The target is a DUF262 domain-containing protein from Cytophagales.

Target sequence: MLRFYLLADEAPNPQPTALERLPPAGELTEDSFAQLQHQRLVEGRLDYHTGFRWSSSAVQAKLQLLLQQFPQVRPATDPGATAEQQLLLILLNASAQHTGVFALAG

Starting binder: SNSGEPLTPGEKRKLLLNMSRIARIILRGRGVDAPNEEHLDFAVDFLFEFNPELRAKVSREELKEAVREFFEALARQ

In silico complex, binder last:
Amino acid sequence: MLRFYLLADEAPNPQPTALERLPPAGELTEDSFAQLQHQRLVEGRLDYHTGFRWSSSAVQAKLQLLLQQFPQVRPATDPGATAEQQLLLILLNASAQHTGVFALAG
Amino acid sequence: SNSGEPLTPGEKRKLLLNMSRIARIILRGRGVDAPNEEHLDFAVDFLFEFNPELRAKVSREELKEAVREFFEALARQ
Repeated sequence: MLRFYLLADEAPNPQPTALERLPPAGELTEDSFAQLQHQRLVEGRLDYHTGFRWSSSAVQAKLQLLLQQFPQVRPATDPGATAEQQLLLILLNASAQHTGVFALAG
Repeated sequence: SNSGEPLTPGEKRKLLLNMSRIARIILRGRGVDAPNEEHLDFAVDFLFEFNPELRAKVSREELKEAVREFFEALARQ
């Protein structure tokens, strides 16, 4: 699972031992991450295993793109959630708090 | 620790403002800048699906009115 955590734009990259103290934003499966890269909703140069972050402005831009590409998408938390639904929840949670996110595979 | 306790007026105002900001993002993603009543209903339904706990904190009518007022205030700027 690629795990996303809420992270303020001003905050430094967290130490791995500090991640458990950060608010979770959601998760992507490895297959969902790859699908979202194919759909150009996740940058193709990002690596599932090395970690990355998105600023709050990037979160908002991606949320707008996601809703333009999938105008019928609705939030879902169940195990059957699609890749776009998994990403939607992450972006909505970050947008609701006006933060970016930090992502690291667990 | 959060469930079932009434919100203070300030907490409710902040919650409604945050939800209104999300409603704007949702509607702009669908190409809507000046929502009609159907758009407002869609956004409110989306917000309750996103955050089911919200139903225990605000009524549908309160949320819809807050979102409407948010868009009206934006239109005046």

All structures and binding changes here are computed predictions, not laboratory measurements.

The first mutant, I26->L with R30->Y, is predicted to diminish binding sharply relative to the starting design, our initial reference. In the binder's first helix, I26 grazes target L67 and R30 hydrogen-bonds to the backbone of target P71. Tyrosine may be unable to reproduce that bond, but the mutant cannot be placed reliably on the target, and either mutation could be responsible.

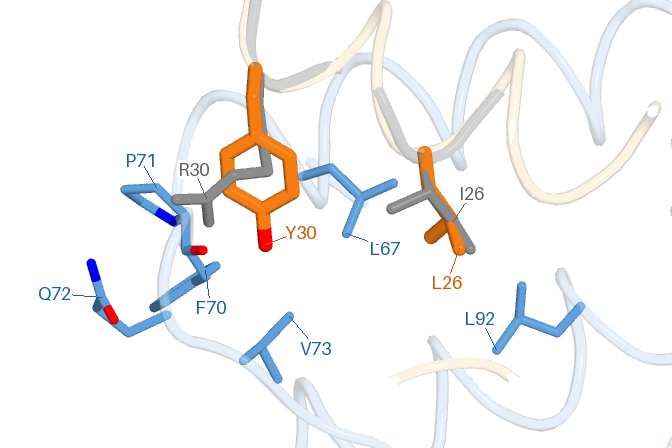
I26->L and R30->Y overlaid on the reference pose near target L67 and P71, with old side chains gray, new ones orange and target residues blue. Throughout, dashed lines are the polar contacts of just the one model drawn; a bond that most other predictions lack is treated as absent in the text.

Pairing R21->N with E49->W is predicted to be very harmful. Binder R21 hydrogen-bonds to target H98, while E49, in the second helix, forms a salt bridge with target R74. Asparagine has less reach and tryptophan has no charge, which could explain why no credible complex emerges.

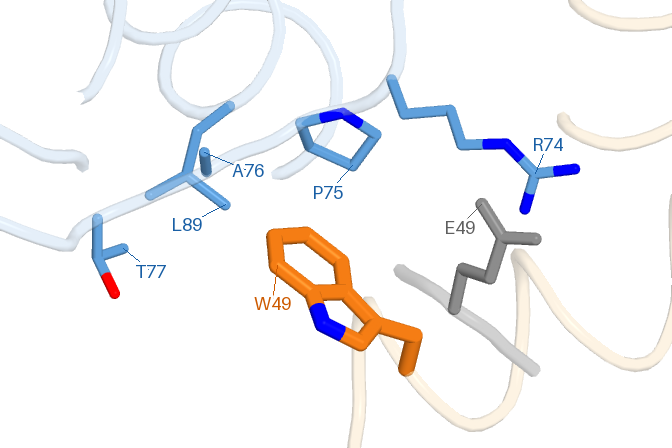
E49->W beside target R74 and P75.

With I22->V and F42->E, the modelled interaction is essentially unchanged. Binder position 22 shifts from target A96 to S95, and position 42 stops packing against target R74. Binder R21 also loses its hydrogen bond, and R30 ends up near the like-charged R74. The lost contacts seem dispensable, but with no gain the reference stays.

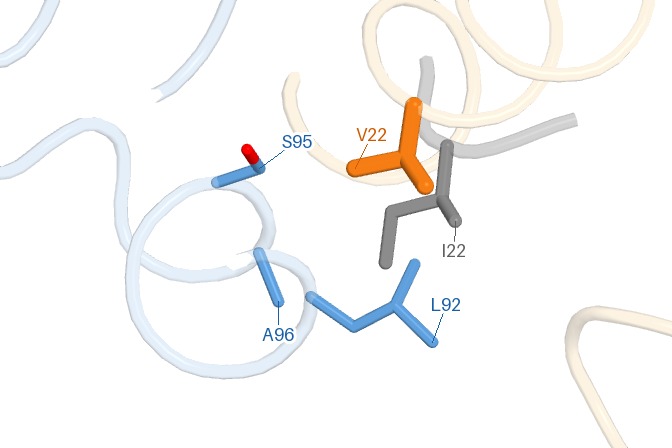
I22->V near target S95 and A96.

The mutant carrying I25->S and F46->M is expected to be a much weaker binder. In the reference, I25 rests on target L63, and F46 lies against target R74, P75, L88 and L92. A small polar serine and a flexible methionine may cover this largely nonpolar surface poorly, though there is no dependable bound structure to check.

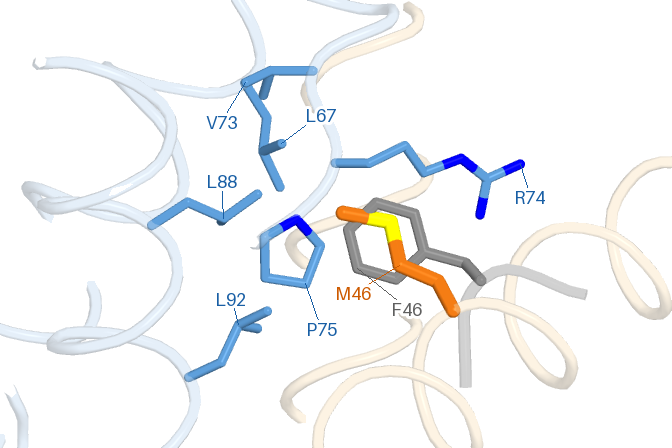
F46->M among target R74, P75, L88 and L92.

On its own, G29->A is predicted to boost binding greatly. Glycine in the first helix hardly reaches target L67 and Q68, whereas alanine's methyl group packs against both. Binder I25 and I26 also gain contact with target Q60 and L67, respectively, although R21 loses its hydrogen bond and F42 leaves target R74. Alanine probably fills a small gap and steadies the helix. This mutant becomes the reference.

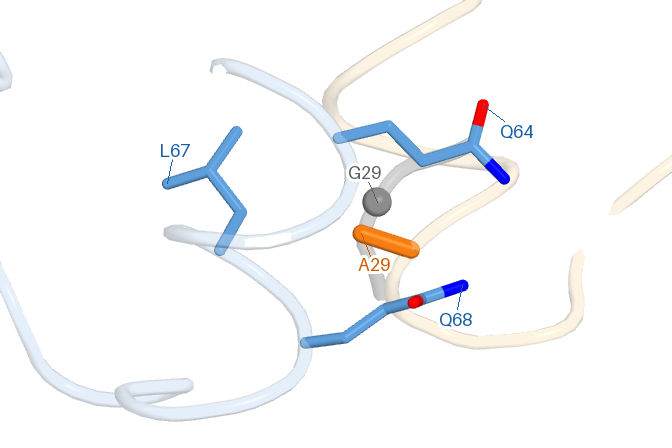
G29->A facing target Q64, L67 and Q68.

When N18->H is combined with E49->Q, the modelled interaction gets far weaker. Binder N18 sits against target A96 and hydrogen-bonds to its backbone, a geometry histidine may not match. Glutamine keeps the shape of E49 but lacks the charge that pairs with target R74. Either loss might account for the absence of a convincing bound arrangement.

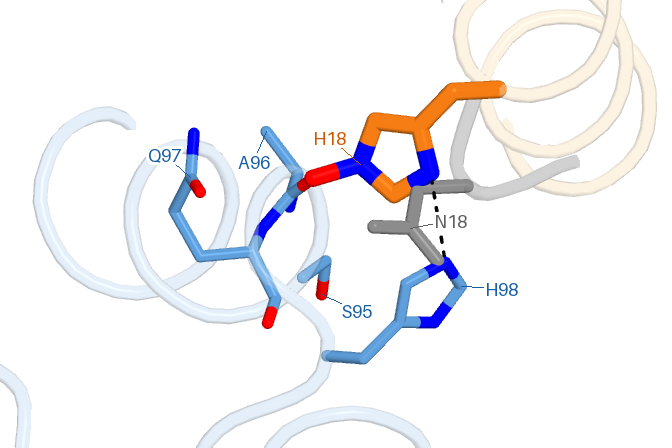
N18->H near target A96 and H98.

Together, R21->K and R28->K are predicted to diminish binding. Both preserve charge, yet K21 gives up the contact with target H98, perhaps because lysine lacks arginine's flat end group. K28 settles against target Q64, which R28 only brushed, but binder I26 and A29 lose their packing with target L67 and Q68, respectively.

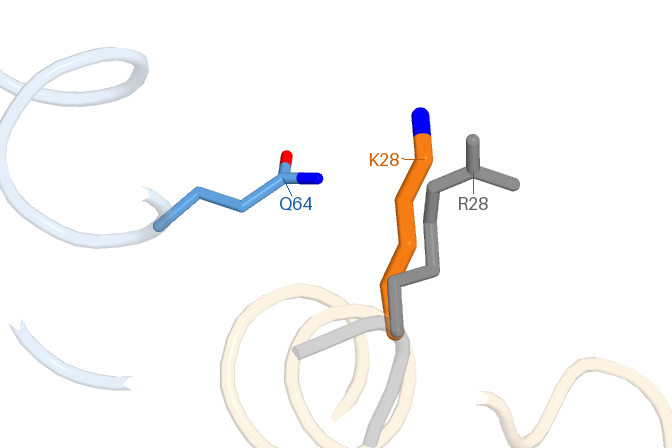
R28->K beside target Q64.

A29->F with F46->V is predicted to be severely harmful. Phenylalanine is probably too large for alanine's niche at target L67 and Q68. Valine, short and a poor helix former, may not span the surface that F46 covers around target R74 and L92. The mutant's placement is uncertain, so both explanations are inferences.

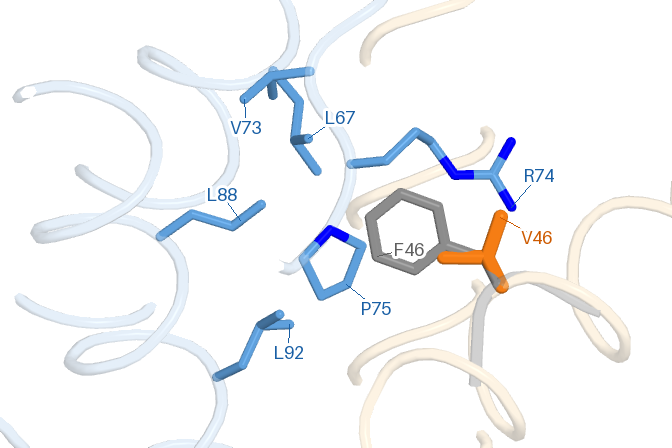
F46->V overlaid on the reference pose near target L67, R74 and L92.

Introducing M19->Q and E49->R is expected to give a far weaker binder. The first puts a polar amide where methionine meets target A96. The second sets a positive charge opposite target R74, plausibly turning attraction into repulsion. No trustworthy complex results.

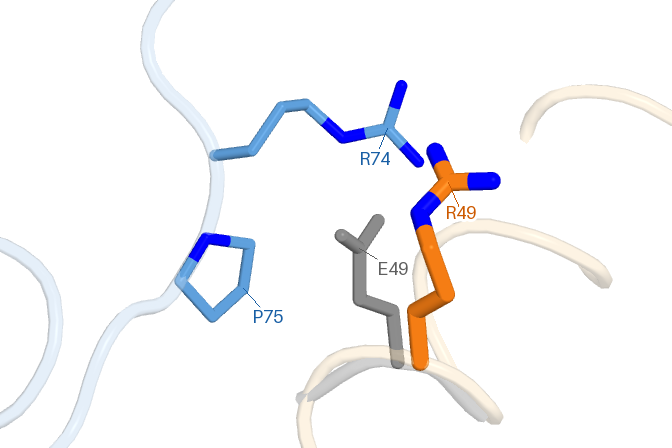
E49->R overlaid on the reference pose beside target R74 and P75.

The single mutation I25->L is predicted to diminish binding markedly. Isoleucine contacts target Q60, L63 and Q64. Leucine keeps L63 and Q64 but drops Q60, and binder I26 comes away from target L67. The side chains are equal in size, so their different branching may matter in this background.

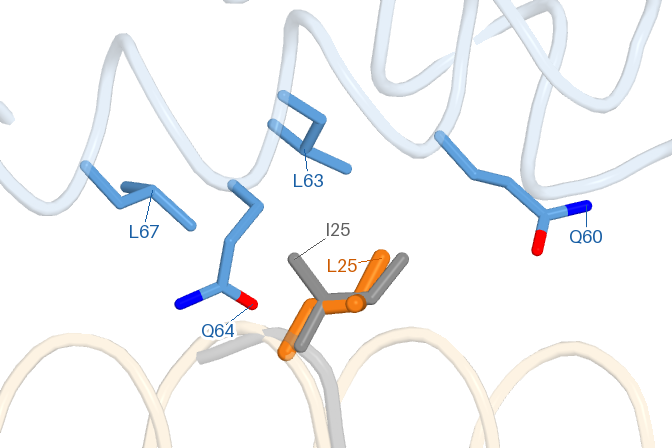
I25->L among target Q60, L63, Q64 and L67.

R21->L together with N51->F is predicted to be helpful. Binder N51, in a loop, has no lasting contact with the target, while F51 lies against target L92 and A96. L21 only skims target H98, and some packing is lost, by binder I22 at target A96 and by I26 and F46 at target L67. The new hydrophobic contact plausibly outweighs these losses, although neither mutation is tested alone. Both join A29 in the reference.

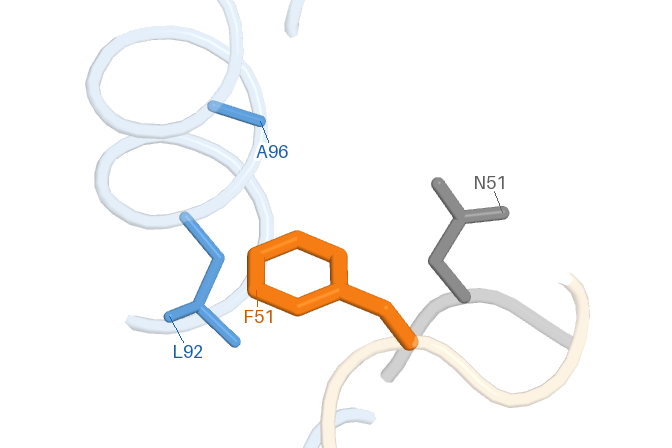
N51->F next to target L92 and A96.

With A29->Q and E49->Y, the modelled interaction becomes much weaker. Glutamine may crowd target L67 and Q68, and tyrosine cannot form the salt bridge with target R74. As with the earlier mutants that replace E49, the binder finds no well-defined position.

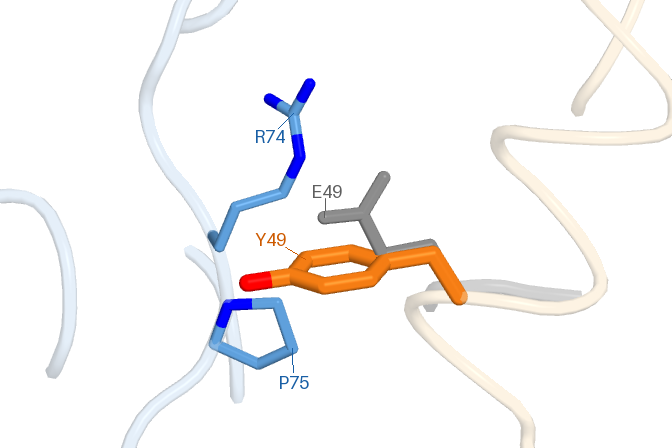
E49->Y overlaid on the reference pose near target R74 and P75.

N18->G is predicted to be harmful. Without a side chain, this binder position loses its hydrogen bond to the backbone of target A96 and makes only glancing contact with A96 and H98. Binder L21 and I22 pick up packing on target H98 and A96, respectively, apparently too little to compensate. Glycine may also loosen the helix.

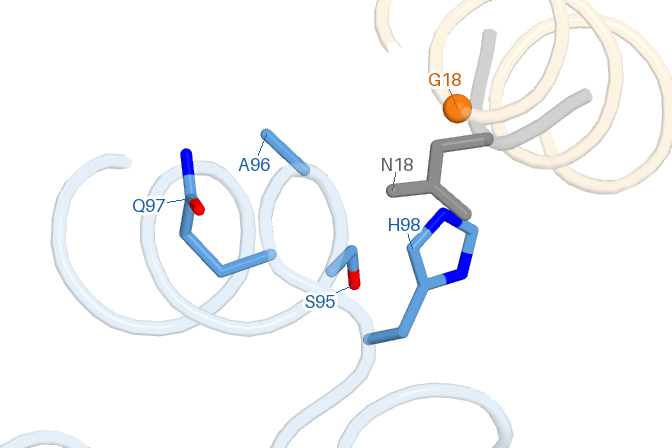
N18->G near target A96 and H98.

Combining N18->K with I25->L is predicted to diminish binding drastically. Lysine is probably ill-suited to asparagine's close hydrogen bond with target A96, and leucine may again disturb the fit around target Q60. The complex is too uncertain to show which matters more.

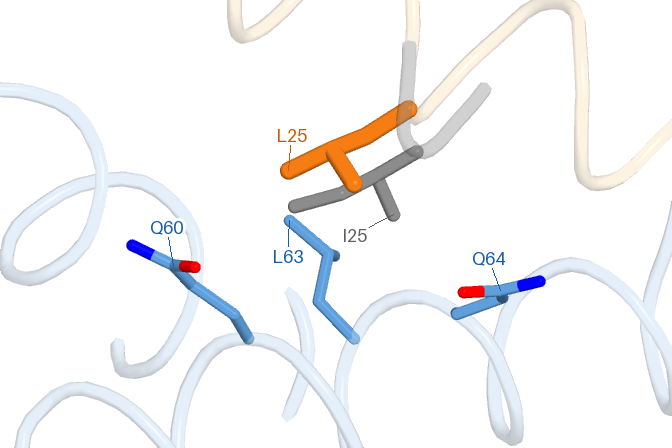
I25->L facing target Q60, L63 and Q64.

The mutant with R28->N and F46->L is expected to be a stronger binder. Position 28 stays at the fringe of target Q64 and Q68. In this reference F46 packs only against target R74, and leucine does the same, so the contacts do not explain the gain. Both mutations are carried into the reference.

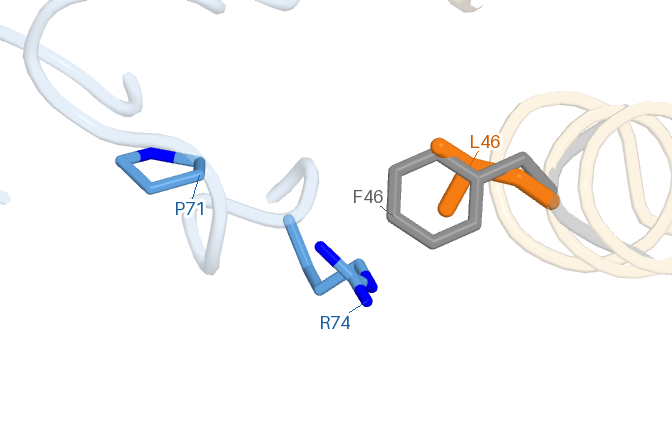
F46->L beside target P71 and R74.

In this new background, I25->L is predicted to be harmless, leaving binding about the same. Leucine now retains isoleucine's contacts with target Q60, L63 and Q64. The contrast with its earlier large penalty suggests that a mutation's cost depends on the rest of the binder. The reference keeps I25.

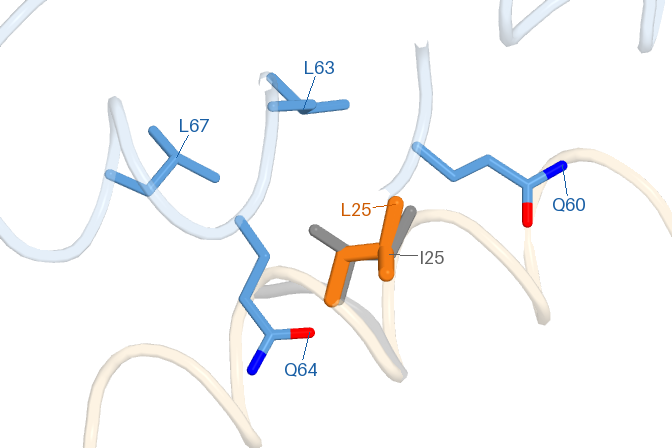
I25->L with target Q60, L63, Q64 and L67.

The best design overall carries R21->L, R28->N, G29->A, F46->L and N51->F, and is predicted to bind far more strongly than the start, through a confidently modelled interface.

Final binder: SNSGEPLTPGEKRKLLLNMSLIARIILNARGVDAPNEEHLDFAVDLLFEFFPELRAKVSREELKEAVREFFEALARQ

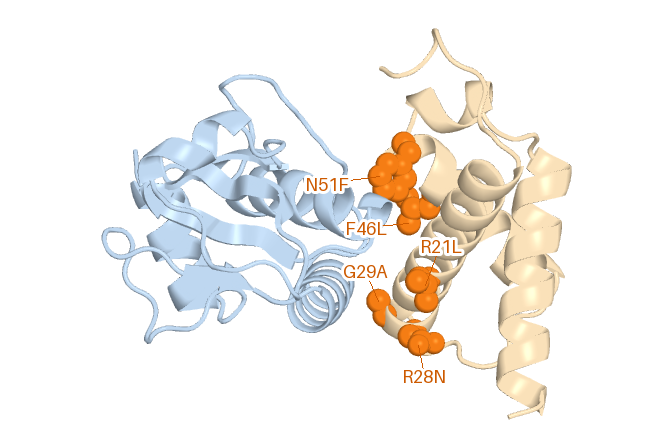
The final complex, with the target pale blue, the binder pale orange and side chains that differ from the start as orange spheres.

Against this target, the predictions favor closely fitted nonpolar packing with a few polar anchors. On the binder's first helix, the clearest preference is for a small alanine at 29, against target L67 and Q68. Isoleucine at 25 suits target Q60, L63 and Q64, with leucine tolerated only in some backgrounds. Asparagine at 18 bonds to the backbone of target A96, with binder M19 and I22 packing nearby, and R30 bonds to the backbone of target P71.

On the second helix and the adjoining loop, the favored design pairs glutamate at 49 with target R74 and packs leucine at 46 against the same arginine. Binder F50 covers target L67, R74, P75 and L92, and F51 extends the aromatic cover to target A96.

The predictions argue against glycine at 18 or 29. They also disfavor removing the negative charge at 49, bulky residues at 18 or 29, serine at 25 and tyrosine at 30, though these warnings rest on paired mutations whose separate effects are unknown.